# Fitting a minibinder to the ribonuclease VapC

The site on the bacterial ribonuclease VapC posed a problem of mixed chemistry. Its helices and loops presented leucine, isoleucine, alanine and proline side by side with lysine, arginine and acidic residues. A binder had to cover the nonpolar surface while leaving the neighbouring charges either paired or open to water.

Target sequence: MRFLLDTNVVSHIGKPGADRNLRRWLTSVDEEQIRISVITVRELWYGSEKARVDRHAAANLIEARVSAILNAYKDRVLGIDDRVAVAWAGMLARSNKHVDDTGLAATAAVHGLVVVTRNTDHLRGRGVALLDPFRSPAAQTAPAI

Starting binder, 63 residues: DDDEKDYNLIFNPSEYSEEAYKKMNELLEKFANSPEIRAKIKKSGGTIFDFVIKEFEKEEKEQ

The predicted pose of the binder on its target:
Amino acid sequence: MRFLLDTNVVSHIGKPGADRNLRRWLTSVDEEQIRISVITVRELWYGSEKARVDRHAAANLIEARVSAILNAYKDRVLGIDDRVAVAWAGMLARSNKHVDDTGLAATAAVHGLVVVTRNTDHLRGRGVALLDPFRSPAAQTAPAI
Amino acid sequence: DDDEKDYNLIFNPSEYSEEAYKKMNELLEKFANSPEIRAKIKKSGGTIFDFVIKEFEKEEKEQ
Repeated sequence: MRFLLDTNVVSHIGKPGADRNLRRWLTSVDEEQIRISVITVRELWYGSEKARVDRHAAANLIEARVSAILNAYKDRVLGIDDRVAVAWAGMLARSNKHVDDTGLAATAAVHGLVVVTRNTDHLRGRGVALLDPFRSPAAQTAPAI
Repeated sequence: DDDEKDYNLIFNPSEYSEEAYKKMNELLEKFANSPEIRAKIKKSGGTIFDFVIKEFEKEEKEQ
């Protein structure tokens, strides 16, 4: 079983004192099971660029963190190819909401991945398996579409 | 959610000090760039972030 992490989840992994359920889930998986989307890459770098444009006092630290996170996963990034683009278009035609989250769902559908997200409501009905790593294991049994 | 990104998601000083984030970043880069540590993670299972958290927590206790 392989997992596609959304941006919020990626931002929270690796923090000391991370949510207890998130830490438990992370000990149950291996690096080889984890994938991230180029959409997440864009979102993380957008946060860094926005901090720079806003002249945030910690802009350099934010950039360093984005770079460190993405370096750790550099060999596990999935792009948007023709198959994903077609699936994404089909999903958006049925409901034009949560555009980037829907791109994650399309990526997961094409590659047979479980989307790991705190915001399962954003993707309910997209026909992909969902997992909220911040909820207890009992609360996560078969969050079907 | 095209406009959702907020650098507070990446860096939130209410969660951790700037120095803690610097240390976490240093550990993550060190571990990601170490073939020895990467091989150890492959053999033990788990993720690089688990190794970073353990080392960060160990160093915090020693200070």

All structures and outcomes here were computed, and no affinity was measured. Each candidate was made from, and compared with, the best design up to that point, called the parent.

## Gly46 to Met

Mutating binder Gly46 to Met was predicted to be damaging. From the loop before the third helix, the glycine had made backbone hydrogen bonds to target Asp30 and Glu31. The candidate could not be placed reliably on the target. Glycine permits tight approaches and unusual backbone angles, and methionine may have prevented either. The mutation was dropped.

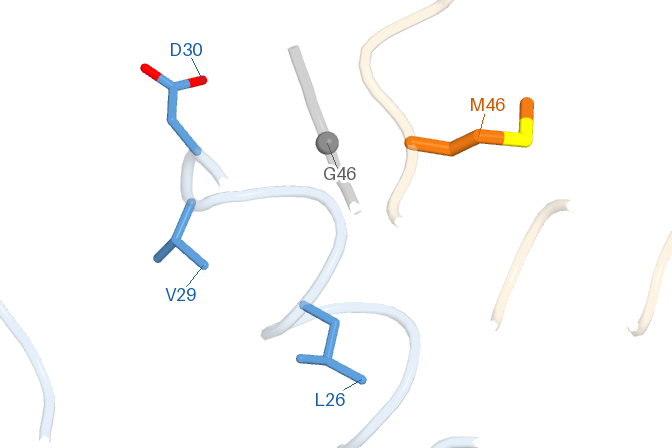
Gly46 to Met near target Leu26, Val29 and Asp30, with the old side chain gray, the new one orange and target residues blue. These views use one predicted model apiece and draw its polar contacts as dashes; some don't hold up in repeat predictions, and the text doesn't count them.

## Glu29 to Ser and Asp50 to Thr

Together, binder Glu29 to Ser and Asp50 to Thr left predicted affinity about level. In the first helix, Glu29 had rested against target Ala68 and hydrogen-bonded to its backbone, whereas serine only grazed it. In the third helix, both Asp50 and its replacement brushed target Thr27. The lost hydrogen bond seemed dispensable, but neither mutation was kept.

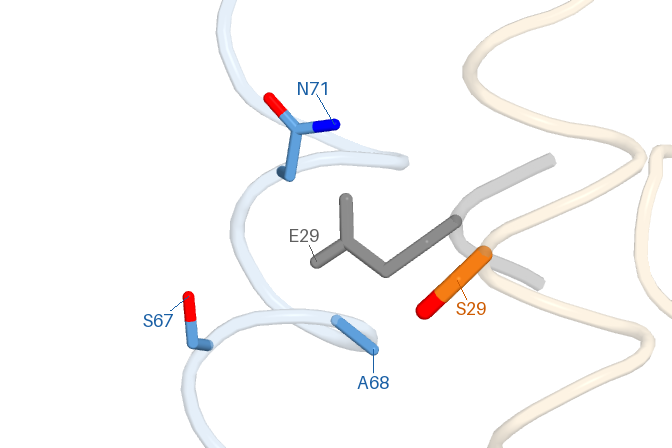
Glu29 to Ser beside target Ser67, Ala68 and Asn71.

## Asp2 to Glu

Changing binder Asp2 to Glu was predicted to be tolerated, without benefit. Neither acid made lasting contact with the target from this N-terminal loop position. A few distant contacts shifted to no net effect, and the parent stood.

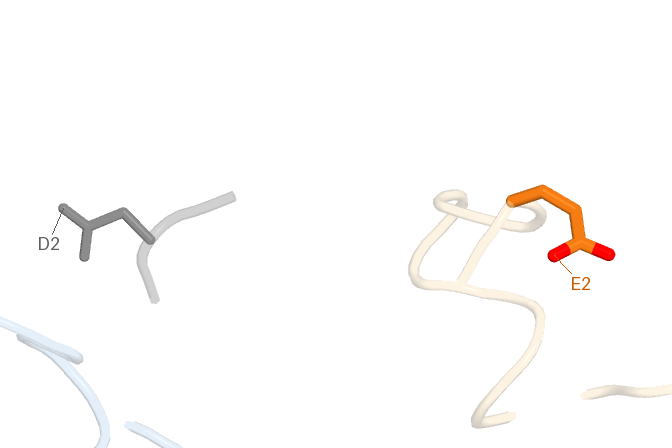
Asp2 to Glu, with the old binder laid onto the new pose and no target residue near enough to draw.

## Arg38 to Tyr and Thr47 to Ile

Predicted affinity fell sharply when binder Arg38 was changed to Tyr and Thr47 to Ile. Arg38, in the second helix, had lightly touched target Glu31, Asn71 and Ala72, and the loop residue Thr47 had lain against Glu31. No dependable bound arrangement emerged. Losing a positive charge and a hydroxyl near that acid may have been costly, though the two effects could not be separated. Both mutations were discarded.

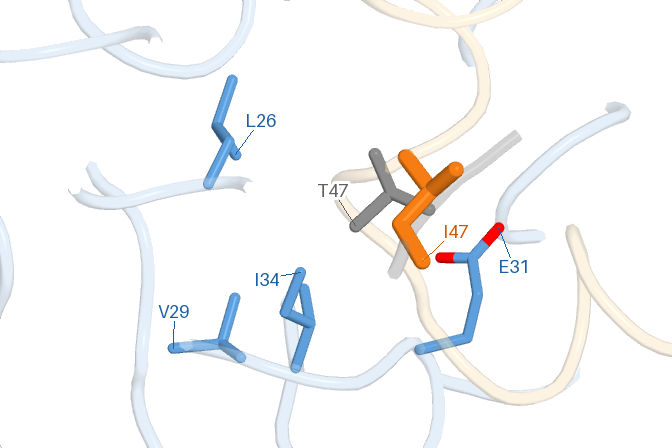
Thr47 to Ile, laid onto the parent's pose, near target Leu26, Val29, Glu31 and Ile34.

## Asn25 to Lys

Replacing binder Asn25 with Lys was predicted to diminish binding greatly. The asparagine, in the first helix, had leaned on target Arg65; with lysine, the position of the whole binder became uncertain. Repulsion between two long, positive side chains was a plausible cause, and the parent was retained.

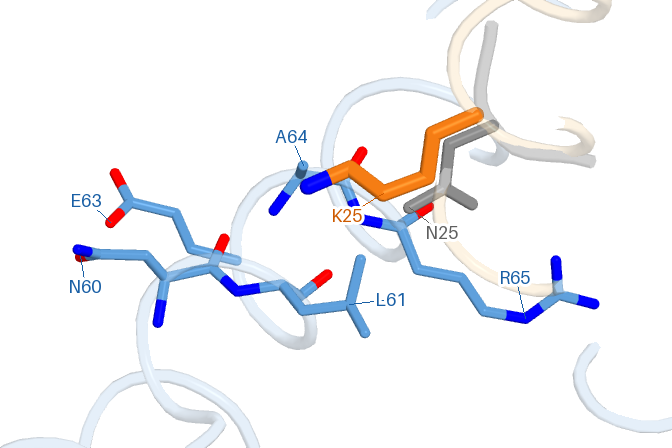
Asn25 to Lys, laid onto the parent's pose, near target Leu61, Ala64 and Arg65.

## Asn25 to Ser

With binder Asn25 changed to Ser, predicted affinity scarcely moved. Serine only skimmed target Ala64, Arg65 and Ala68, while binder Arg38 gained a salt bridge to target Glu31. The asparagine was apparently not essential, which suggested that lysine had suffered from its own charge or length. Serine was not adopted.

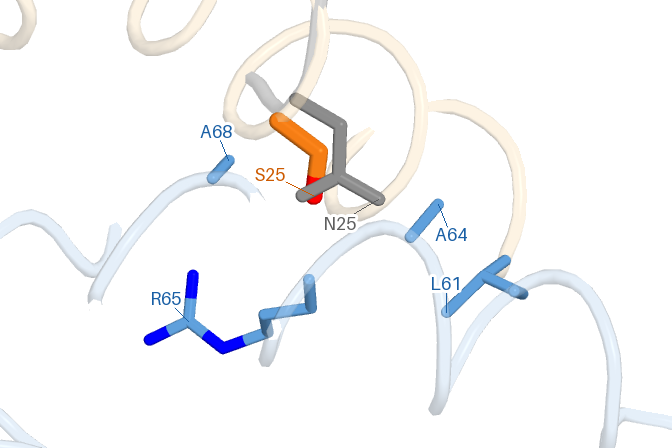
Asn25 to Ser facing target Leu61, Ala64, Arg65 and Ala68.

## Leu28 to Phe

Binder Leu28 to Phe was predicted to be tolerated, with no clear gain. Leucine had reached from the first helix to target Ala68 and Ile69, and the ring settled against Ala72 instead. One nonpolar contact seemed to have been traded for another, so the parent remained.

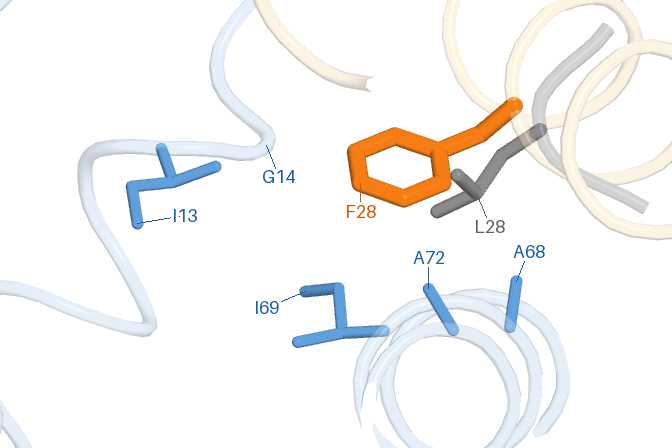
Leu28 to Phe near target Ile13, Gly14, Ala68, Ile69 and Ala72.

## Leu28 to Asp

Mutation of binder Leu28 to Asp decreased predicted affinity. The model no longer settled on a trustworthy complex. Target Ala68 and Ile69 offered no charge to compensate a carboxylate shedding its water, which would explain why this position accepted phenylalanine but not aspartate. Leucine stayed.

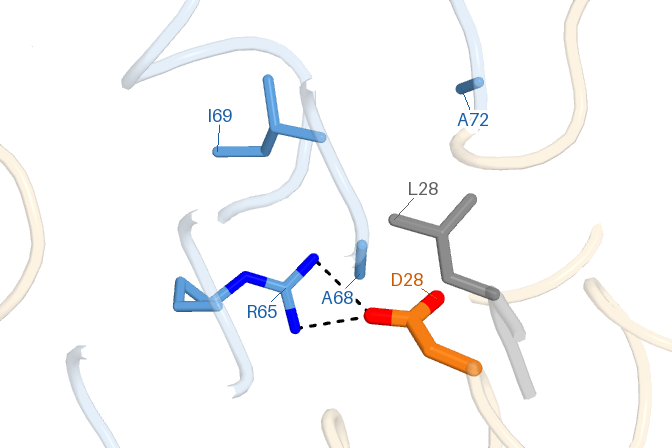
Leu28 to Asp near target Arg65, Ala68, Ile69 and Ala72.

## Glu29 to Leu

Exchanging binder Glu29 for Leu increased predicted affinity. Leucine gave up the hydrogen bond to target Ala68 but still lay against that residue. Elsewhere, binder Ala20 and Tyr21 gained contact with target Pro16, and some contacts with Lys15 and Leu61 lapsed. A nonpolar side chain probably suited the alanine's methyl group better than an acid did, and covered more than serine could. This candidate became the parent.

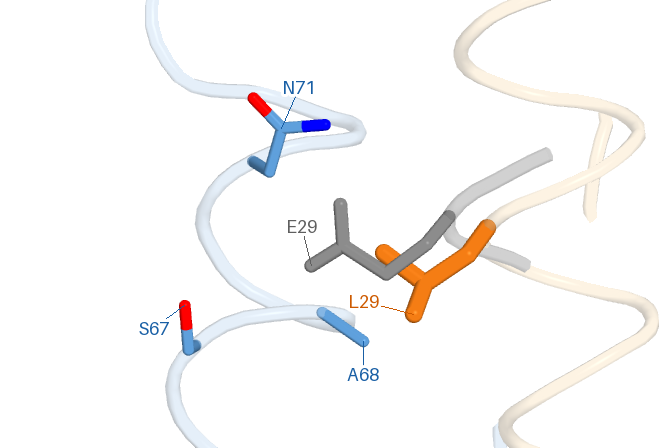
Glu29 to Leu beside target Ser67, Ala68 and Asn71.

## Met24 to Phe

The mutation of binder Met24 to Phe was predicted to boost binding. Methionine, in the first helix, had touched target Lys15 and Pro16, and phenylalanine extended the contact to Gly14. A flat, rigid ring can cover both proline and the backbone that glycine leaves exposed, which may have accounted for the gain. The mutation was carried forward.

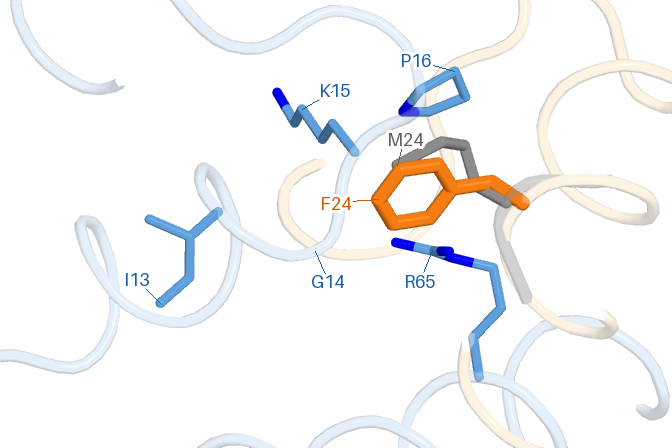
Met24 to Phe near target Gly14, Lys15, Pro16 and Arg65.

## Ile10 to Leu and Asp50 to Ser

Combining binder Ile10 to Leu with Asp50 to Ser made little difference to predicted affinity. In the N-terminal loop, leucine kept the isoleucine's packing with target Ile62 and Val66 and its backbone hydrogen bond to Arg65, but lost packing with Leu44 and Arg65. Ser50 met target Leu26 more closely than aspartate had. Losses and gains may have cancelled, and neither mutation was retained.

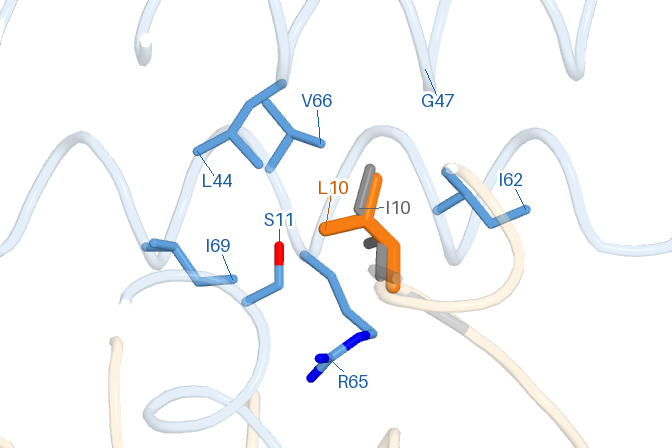
Ile10 to Leu among target Leu44, Ile62, Arg65, Val66 and Ile69.

## Tyr7 to Gln

Predicted affinity fell on changing binder Tyr7 to Gln. This N-terminal loop residue had nestled among target Gly47, Lys50, Ala51, His56 and Ile62, and had hydrogen-bonded to Asp54. Glutamine held none of these contacts, and binder Ile10 also lost touch with target Leu44. A flexible amide appeared to be a poor substitute for the broad ring, so tyrosine stayed.

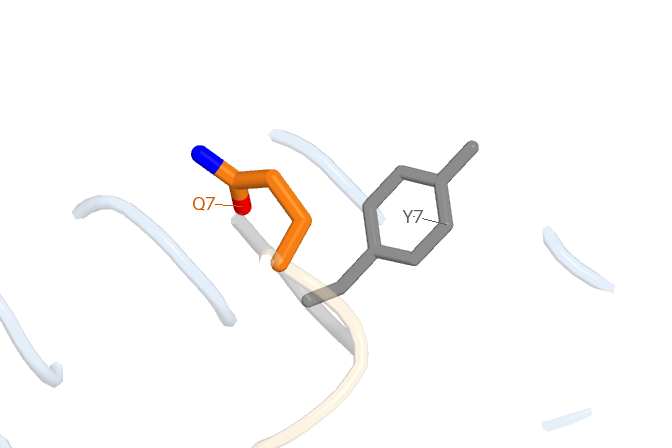
Tyr7 to Gln, with the old binder laid onto the new pose and no target residue close enough to show.

## Ile41 to Val

Shortening binder Ile41 to Val was predicted to be advantageous. Both side chains, in the second helix, rested on target Glu31, and the contacts did not explain the improvement. Valine passed into the new parent.

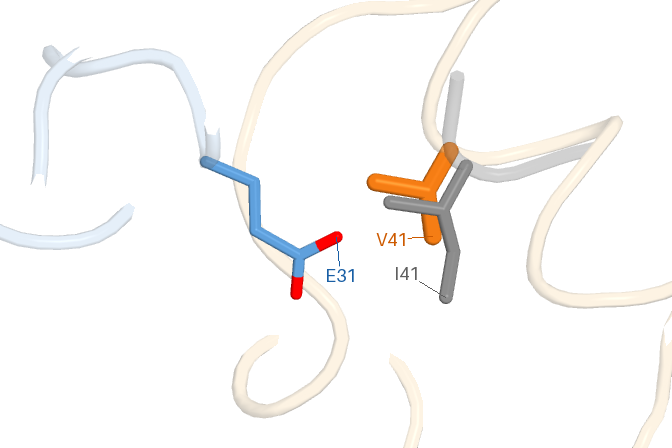
Ile41 to Val next to target Glu31.

## Phe56 to Leu

Substituting Leu for binder Phe56 was predicted to diminish binding. Both residues reached target Pro16 from the third helix, although binder Asp50 lost its contact with target Thr27. The face of a phenyl ring may have fitted the proline better than a branched aliphatic chain did. The mutation was set aside.

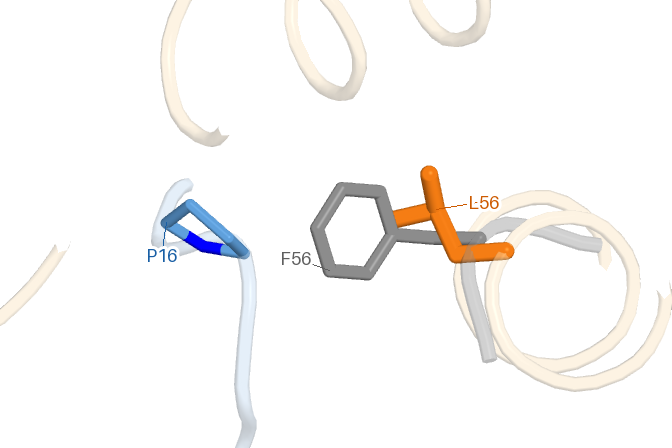
Phe56 to Leu against target Pro16.

## Thr47 to Ser and Phe56 to Trp

When binder Thr47 became Ser and Phe56 became Trp, predicted affinity decreased. The new residues kept their respective target partners, Glu31 and Pro16. However, binder Gly46 lost its backbone hydrogen bond to target Asp30, and binder Ala20 parted from Pro16. A looser loop or an oversized ring could have been responsible, and the pair was dropped.

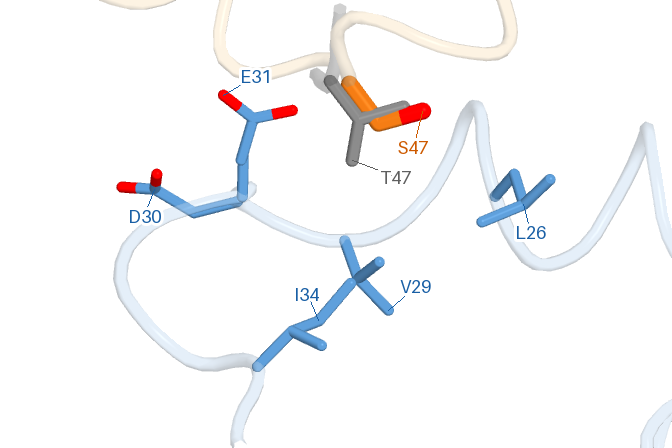
Thr47 to Ser near target Leu26, Val29, Asp30, Glu31 and Ile34.

## Tyr7 to Phe

Converting binder Tyr7 to Phe was predicted to be damaging. The ring still lay against target Ala51, His56 and Ile62, but the hydrogen bond to Asp54 and the contact with Lys50 disappeared. Taken with the glutamine result, this suggested that the position needed both ring and hydroxyl. The parent was unchanged.

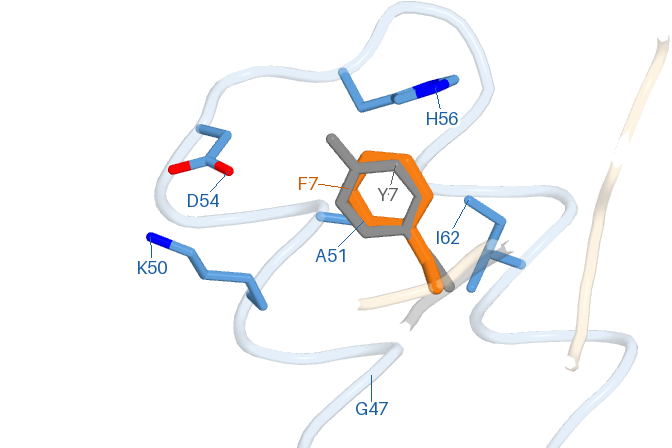
Tyr7 to Phe among target Gly47, Lys50, Ala51, Asp54, His56 and Ile62.

## Asn25 to Asp and Ile53 to Tyr

With binder Asn25 changed to Asp and Ile53 to Tyr, predicted affinity rose. Asp25 exchanged a hydrogen bond to the backbone of target Ala64 for a salt bridge with Arg65, consistent with the earlier penalty for lysine. In the third helix, Tyr53 kept the isoleucine's contacts with target Ala18 and Arg23, reached Leu26, and hydrogen-bonded to the backbone of Ile13. Either or both could have supplied the gain, and they were kept together.

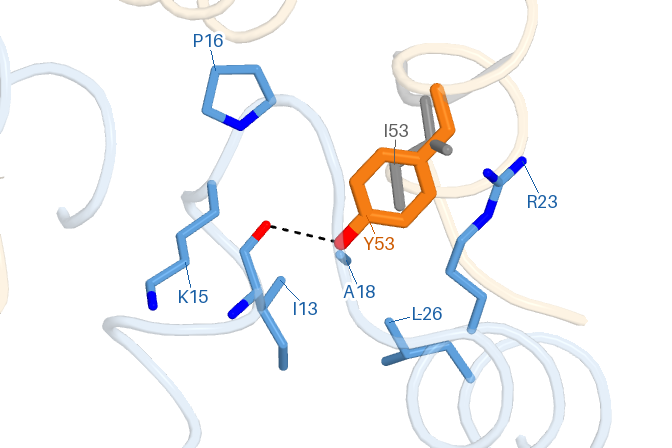
Ile53 to Tyr near target Ile13, Ala18, Arg23 and Leu26.

## The resulting design

The best design carried Met24 to Phe, Asn25 to Asp, Glu29 to Leu, Ile41 to Val and Ile53 to Tyr. Its interface was modelled with confidence, and its predicted affinity was far above that of the starting binder.

Final sequence: DDDEKDYNLIFNPSEYSEEAYKKFDELLLKFANSPEIRAKVKKSGGTIFDFVYKEFEKEEKEQ

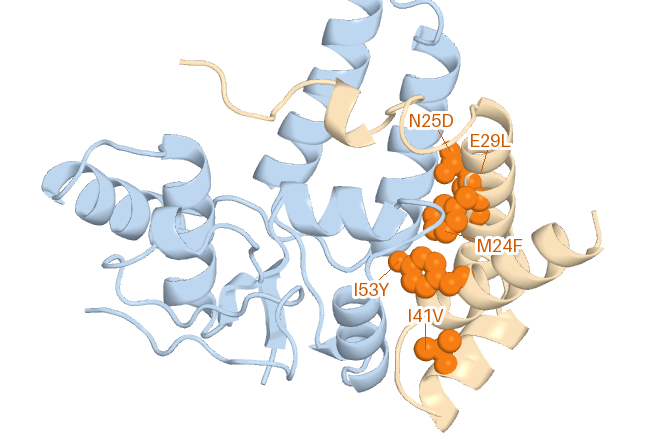
The final complex, with the target pale blue, the binder pale orange and side chains that differ from the start as orange spheres.

## What VapC asks of a binder

In the binder's N-terminal loop, the predictions favored tyrosine at position 7, packed near target Ile62 and hydrogen-bonded to Asp54, with a branched nonpolar residue at 10. They favored phenylalanine at binder positions 24 and 56 around target Pro16, and nonpolar side chains at 28 and 29 over target Ile69 and Ala68. Aspartate at binder position 25, facing target Arg65, was favored jointly with tyrosine at 53. Near target Glu31, the preference was for binder Gly46, whose backbone made hydrogen bonds there, and for valine at 41.

The binder changes to avoid, on these predictions, were lysine at 25, aspartate at 28, methionine at 46, leucine at 56, and loss of the ring or hydroxyl of Tyr7. Mutations of binder Arg38 and Thr47 also fared poorly, but only in pairs, so their individual requirements remained open.